The target is cell division protein ZapA from Flavobacteriia: MPKVSLKLEIAGRTYPISVLETEQERVLDASKTLNDAINSLKKQYAVNDLQDLMAMASLQLILKSNQNHQGELNQVERKLESLEKEISNL

The starting binder is a nanobody, numbered sequentially along its chain: EVQLVESGGGLVQPGRSLTLSCAASGFTFSSYVTGWYRQAPGKQRELVAAILLEFGFYADSVKGRFTISRDNAKNSIYLQMNSLRPEDTALYYCARILDLAAGKVDVWGQGTQVTVSS

All structures and outcomes here are computed predictions, plausible but untested by experiment.

## Variant 1: positions 55 and 102

There is reason to expect that Phe55→Ser with Ala102→Asp makes the nanobody bind more weakly. In the starting design, our first template, Phe55 of CDR2 rests against target Asp52, Ala55, Met56 and Leu59, while Ala102 of CDR3 grazes target Gln44. The variant cannot be placed reliably. Serine probably leaves a nonpolar patch uncovered, though the aspartate may contribute. Neither substitution is kept.

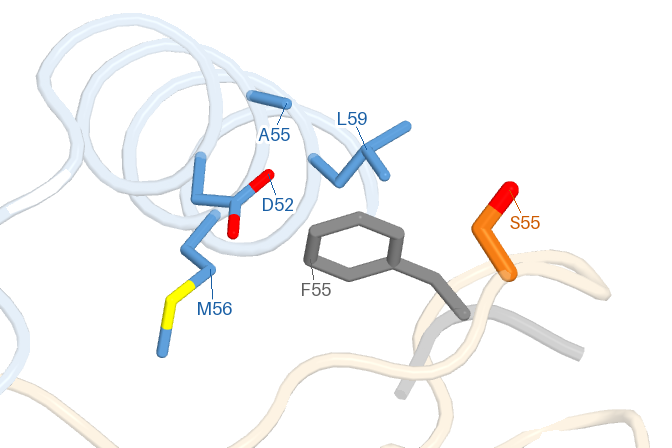
Phe55→Ser beside target Asp52, Ala55, Met56 and Leu59, with the old side chain gray, the new one orange and target residues blue. In every panel, a dashed line is a polar contact in that particular model; the text follows the consensus of the predictions, so the two can differ.

## Variant 2: positions 57 and 102

Carrying Phe57→Trp and Ala102→Ser, the modelled complex appears far less stable than the template, which stays. Phe57 of CDR2 sits among target Leu41, Tyr45, Val47, Asp52, Leu53 and Met56. No dependable arrangement emerges for the variant. I suspect that the larger indole crowds this site, although the serine's effect cannot be separated out.

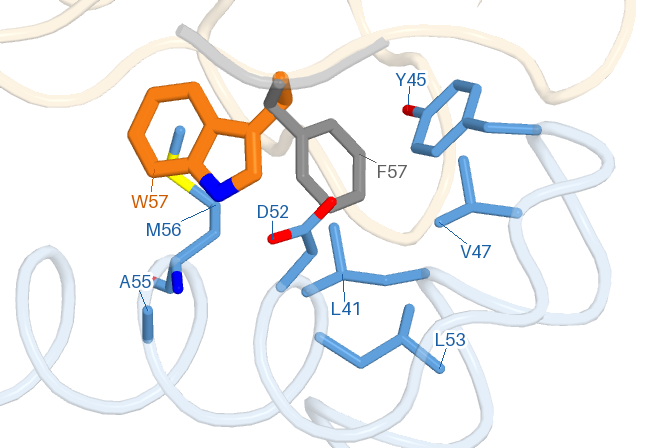
Phe57→Trp laid onto the template's pose, among target Leu41, Tyr45, Val47 and Met56.

## Variant 3: positions 52 and 59

Judged against the template, Leu52→His with Ala59→Leu confers greatly diminished predicted binding, and both CDR2 substitutions are dropped. Binder Leu52 lies against target Met56, Leu59, Gln60 and Leu63, and binder Ala59 skims the target's Tyr45–Val47 loop. The new contacts are uncertain. Histidine may be a poor match for the largely nonpolar helix face, or leucine too large beside the loop.

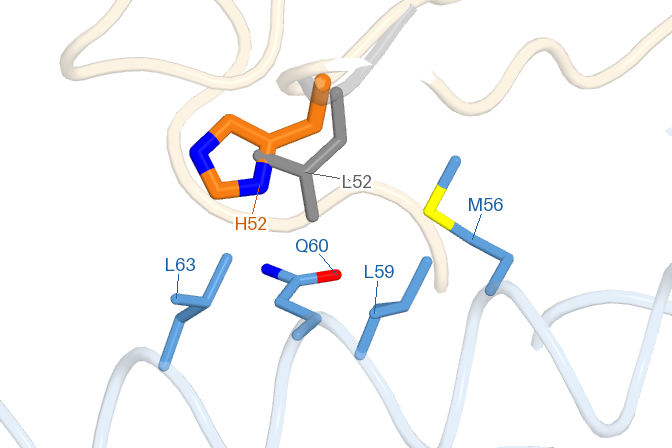
Leu52→His superimposed on the template's pose, facing target Met56, Leu59, Gln60 and Leu63.

## Variant 4: positions 52 and 53

The Leu52→Lys, Leu53→Tyr variant is predicted to lose much of its affinity and is set aside. Both CDR2 leucines contact target Leu63 in the template, whereas the variant has no well-defined placement. Burying a lysine charge against that hydrocarbon would plausibly be costly, and the tyrosine's bulk may add to the difficulty.

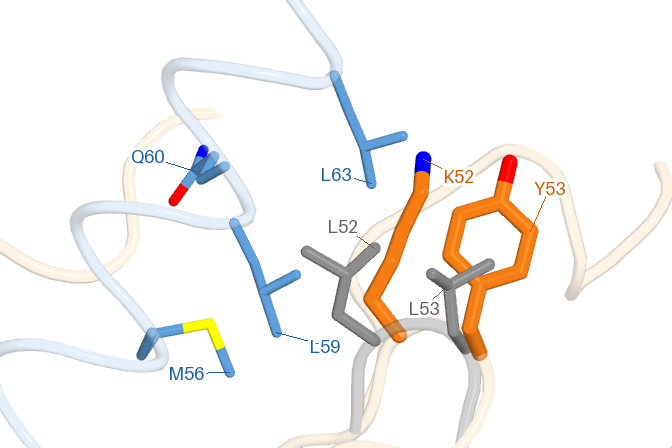
Leu52→Lys and Leu53→Tyr laid onto the template's pose, near target Met56, Leu59, Gln60 and Leu63.

## Variant 5: positions 59 and 98

Once Ala59→Val and Leu98→Lys are made, the computed interaction is strengthened, and this variant becomes the template. Binder Val59 only brushes target Ala46 and Val47, much as alanine did. In CDR3, Leu98 had grazed target Gln60, and Lys98 finds no lasting partner.

These contacts do not explain the gain. Elsewhere, the backbone of binder Gly103 acquires a hydrogen bond to target Gln44, so the benefit may come indirectly from how CDR3 settles.

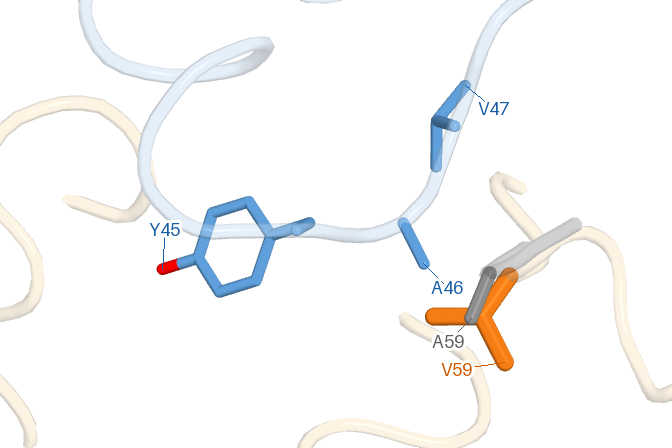
Ala59→Val beside target Tyr45, Ala46 and Val47.

## Variant 6: positions 33, 59, 101 and 102

Together, Val33→Phe, Val59→Ala, Ala101→Ile and Ala102→Asp are predicted to strengthen binding, and all pass into the template. In CDR1, Val33 hardly reached target Gln60, but Phe33 lies against target Leu59, Gln60 and Leu63. In CDR3, Ile101 keeps alanine's contacts with target Ala37 and Leu41 and extends to Gln60 and Leu61, while its backbone hydrogen-bonds to target Ser40 as well as Gln44. Binder Asp102 forms a salt bridge with target Lys64, and binder Ala59 remains peripheral.

Nearby contacts shift too. Binder Phe57 gains target Ala55 and Leu59, and binder Leu100 gains target Gln60. Binder Leu52 gives up target Met56 and Gln60, and binder Phe55 gives up target Ala55. Fuller nonpolar packing is a reasonable explanation, but no single substitution can take the credit.

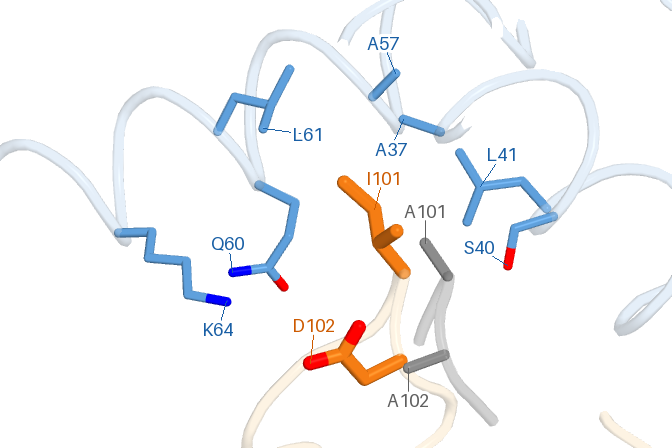
Ala101→Ile and Ala102→Asp with target Ala37, Ser40, Leu41, Gln60, Leu61 and Lys64.

## Variant 7: positions 59 and 102

We can expect Ala59→Val with Asp102→Ala to make binding stronger, and the template takes on both. Binder Val59 now sits firmly against target Ala46, where alanine only skimmed the loop. Binder Ala102 trades the salt bridge to target Lys64 for a light touch on Gln44, and framework Asp60 loses its packing against target Val47.

An exposed salt bridge often barely repays the cost of shedding water, which may be why this one is dispensable. The improvement could come from either position.

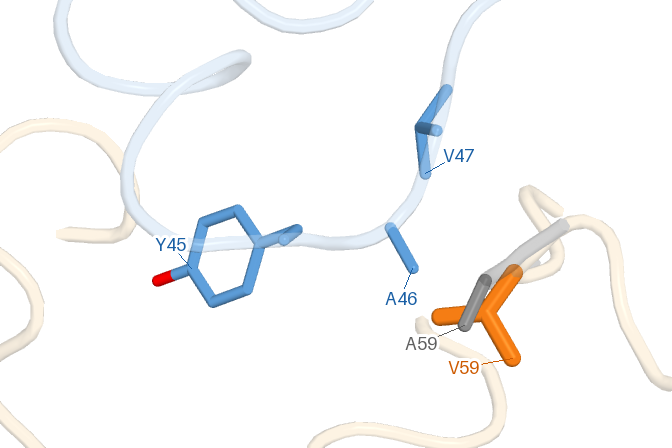
Ala59→Val next to the target's Tyr45, Ala46 and Val47.

## Variant 8: positions 52 and 59

With Leu52→Val and Val59→Ala, the predicted complex appears less stable than the template, so neither is retained. The shorter binder Val52 still meets target Leu59 but no longer reaches Leu63. Binder Ala59 loosens the contact with target Ala46, although binder Asp60 regains target Val47. Both substitutions remove hydrocarbon from the interface, which probably accounts for the loss.

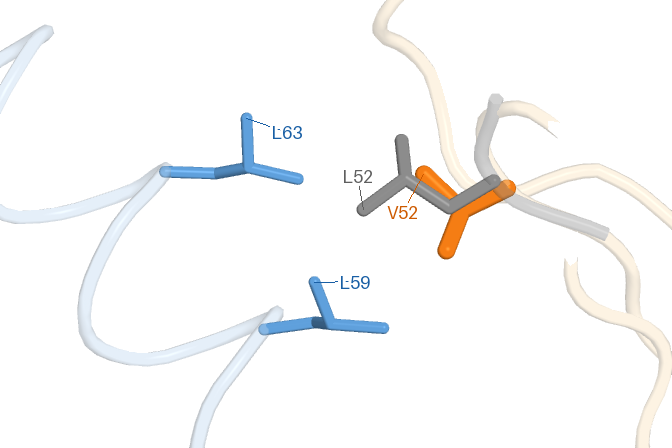
Leu52→Val opposite target Leu59 and Leu63.

## Variant 9: positions 31 and 58

Relative to the template, Ser31→His with Tyr58→Ile confers essentially no change in predicted binding, and the template stands. Before and after, CDR1 residue 31 just grazes target Leu63 and Gln67, and CDR2 residue 58 grazes target Val47. Binder Val59 and Asp60 rearrange along the target loop, and binder Gly103 loses its hydrogen bond to target Gln44. The substituted positions seem too peripheral to matter much here, though opposing effects could cancel.

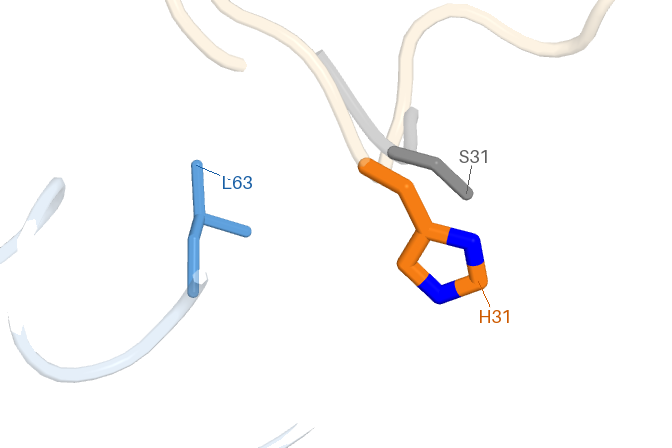
Ser31→His near target Leu63.

## Variant 10: positions 33 and 55

The Phe33→Tyr, Phe55→Lys variant loses a great deal of computed affinity and is discarded. Both binder phenylalanines press against target Leu59, with Phe33 also covering target Gln60 and Leu63. The variant yields no trustworthy geometry, but bringing a hydroxyl and a charge to this greasy patch is likely to be unfavorable.

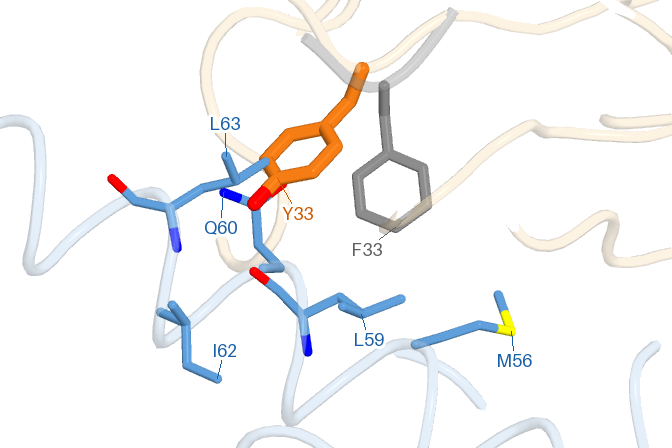
Phe33→Tyr overlaid on the template's pose, with target Met56, Leu59, Gln60 and Leu63.

## Variant 11: positions 33 and 100

Once Phe33→Tyr and Leu100→Phe are made, the modelled interaction is undermined, and the template is unchanged. Binder Tyr33 hydrogen-bonds to the backbone of target Met56 but gives up phenylalanine's packing. In CDR3, Phe100 keeps leucine's backbone hydrogen bonds and its contacts with target Leu41, Tyr45 and Met56, losing the packing against Gln60.

Binder Asp99 and Ile101 gain hydrogen bonds to target Gln60, and Ile101 reaches target Ala57. Apparently these additions do not repay the lost packing.

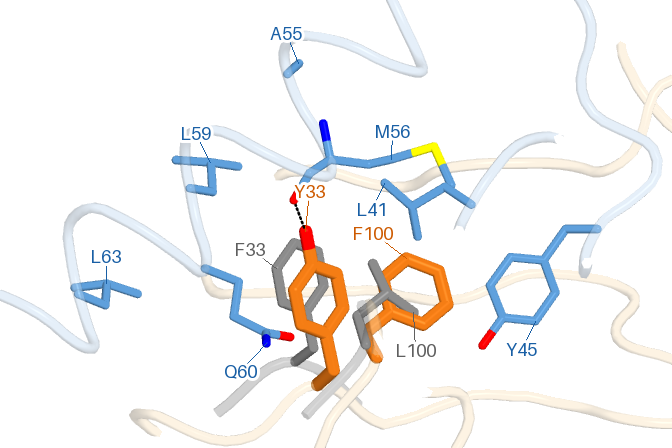
Leu100→Phe and Phe33→Tyr among target Leu41, Tyr45, Met56, Leu59, Gln60 and Leu63.

## Variant 12: positions 31, 57, 99 and 100

The combination of Ser31→Arg, Phe57→Thr, Asp99→Phe and Leu100→Ser is predicted to weaken binding severely and is not kept. Binder Ser31 and Asp99 make only glancing contacts in the template, whereas Phe57 and Leu100 both bear on target Met56 and its surroundings. The variant's placement is unresolved. Putting small polar side chains at positions 57 and 100 probably hollows out the middle of the interface.

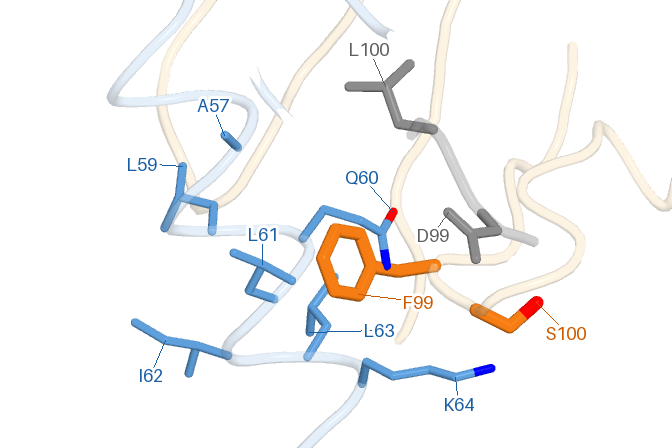
Leu100→Ser and Asp99→Phe laid onto the template's pose, with target Ala57 and Leu59 through Lys64.

## Variant 13: positions 31, 33, 57 and 103

There is reason to expect that Ser31→Tyr, Phe33→Met, Phe57→Leu and Gly103→Leu make binding much weaker, so the template stays. The binder loses aromatic rings that met target Leu59, and gains a side chain where Gly103 bonded to target Gln44 through its backbone. New contacts cannot be assigned with confidence. Methionine and leucine are still nonpolar, so ring shape may matter, or CDR3 may need glycine's conformational freedom.

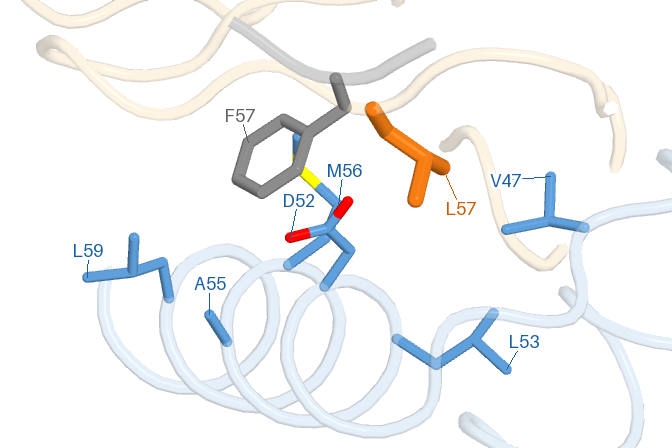
Phe57→Leu among target Val47, Asp52, Ala55, Met56 and Leu59.

## Variant 14: positions 54, 55, 102 and 103

Carrying Glu54→Gly, Phe55→Val, Ala102→Asp and Gly103→Pro, the computed complex appears far less stable than the template, and none is adopted. Binder Glu54 had no persistent target contact, Phe55 met target Leu59, and Ala102 and Gly103 lay by target Gln44. Without a reliable structure, I would suspect the lost ring or the proline, which restricts the backbone and removes its amide hydrogen. Asp102 was accommodated in variant 6, making it a less likely main cause.

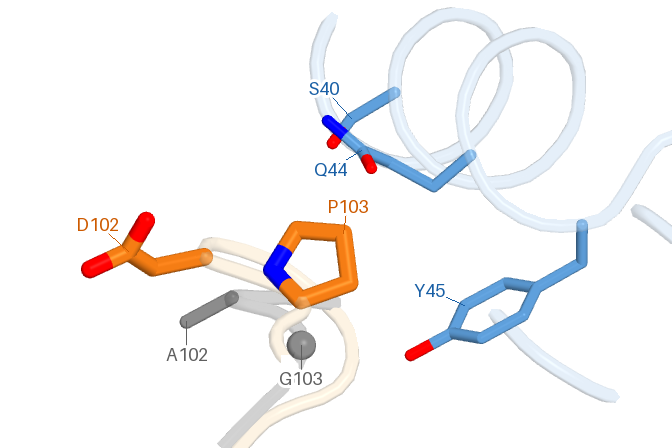
Gly103→Pro and Ala102→Asp near target Ser40, Gln44 and Tyr45.

## Variant 15: positions 57, 98, 99 and 101

Judged against the template, Phe57→Met, Lys98→Thr, Asp99→Ser and Ile101→Thr confer sharply diminished predicted binding and are left behind. Binder Lys98 and Asp99 only brushed the target, but Phe57 was well packed and Ile101 nestled among target Ala37, Leu41, Gln60 and Leu61. No clear binding mode remains. A flexible chain replacing the ring, and a hydroxyl entering isoleucine's nonpolar site, are plausible causes.

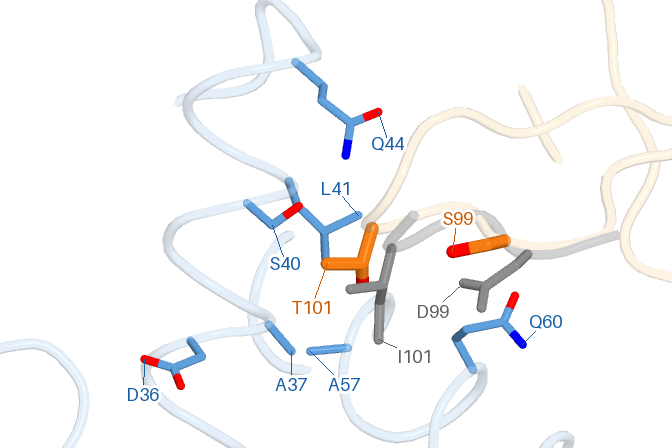
Ile101→Thr and Asp99→Ser superimposed on the template's pose, near target Ala37, Ser40, Leu41, Gln44 and Gln60.

## Variant 16: positions 55, 98, 99 and 100

The variant with Phe55→Ile, Lys98→Leu, Asp99→Gln and Leu100→Trp suffers a large loss of predicted affinity and is dropped. Binder Leu100 fits among target Leu41, Tyr45, Met56 and Gln60, with backbone hydrogen bonds to Tyr45 and Gln60. Tryptophan may overfill that space, and binder Ile55 may cover target Leu59 poorly, but the variant's position is too uncertain to tell.

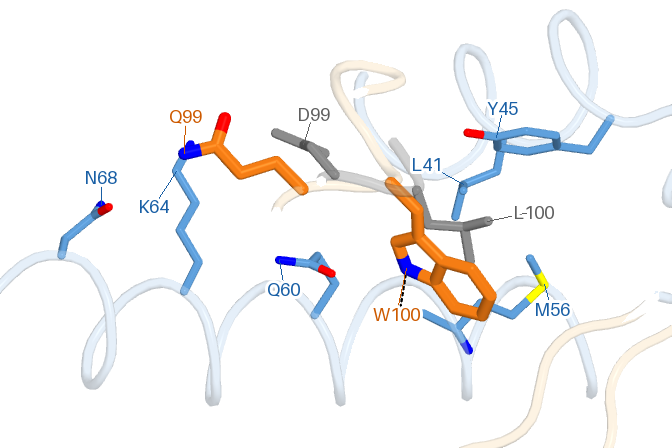
Leu100→Trp and Asp99→Gln with target Leu41, Tyr45, Met56, Gln60 and Lys64.

## Variant 17: positions 52 and 100

Once Leu52→Ile and Leu100→Gln are made, the predicted interaction is badly undermined, and the template is retained. The variant settles into no convincing orientation. Glutamine would put a polar amide where binder Leu100 met target Leu41, Tyr45 and Met56. Isoleucine branches nearer the backbone than leucine and, like valine in variant 8, may fit less well against target Leu63.

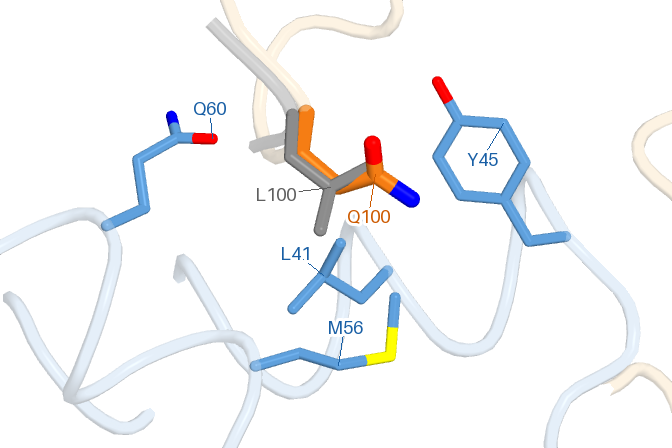
Leu100→Gln among target Leu41, Tyr45, Met56 and Gln60.

## Variant 18: positions 101 and 102

Ile101→Leu with Ala102→Thr is predicted to weaken binding, and neither is carried forward. Binder Leu101 keeps isoleucine's packing partners and backbone hydrogen bonds, and Thr102 grazes target Gln44 as alanine did. The contacts therefore do not explain the loss, which may reflect finer differences in shape or backbone preference.

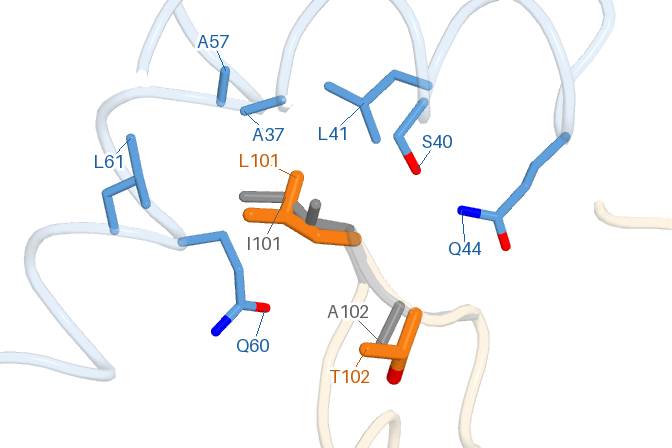
Ile101→Leu and Ala102→Thr beside target Ala37, Ser40, Leu41, Gln44, Gln60 and Leu61.

## The resulting design

The best design overall is variant 7: EVQLVESGGGLVQPGRSLTLSCAASGFTFSSYFTGWYRQAPGKQRELVAAILLEFGFYVDSVKGRFTISRDNAKNSIYLQMNSLRPEDTALYYCARIKDLIAGKVDVWGQGTQVTVSS

It differs from the start by Val33→Phe, Ala59→Val, Leu98→Lys and Ala101→Ile. Its predicted binding is far better, with moderate confidence in the modelled interface.

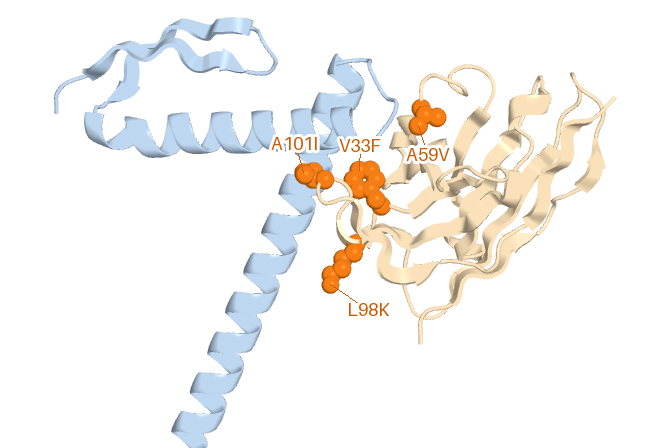
The whole final complex, with the target pale blue, the binder pale orange and side chains that differ from the start as orange spheres.

## What ZapA wants from a binder

The predictions favor closely fitted nonpolar side chains over the target's helices. Binder Phe33, Leu52, Phe55 and Phe57 together cover the surface around target Met56, Leu59 and Leu63. Binder Leu100 and Ile101 supply branched hydrocarbon around target Leu41 and Gln60. At the target loop, binder Val59 meets Ala46 and framework Leu47 meets Tyr45.

The favored polar contacts lean heavily on backbone atoms. Those of binder Leu100, Ile101 and Gly103 bond to target Ser40, Gln44, Tyr45 and Gln60. Framework Asp60 bonds to target Ala46 and Asn48, and framework Lys63 pairs with target Asp49 and Asp52, although neither framework residue was varied.

The predictions disfavor polar or charged replacements at the binder's nonpolar positions, tryptophan at 57 or 100, and leucine or proline at 103. Even conservative swaps at 52 and 101 accompany losses, whereas 31 and 58 look more tolerant and a salt bridge from 102 appears unnecessary. Because every variant combines substitutions, each of these preferences remains an inference.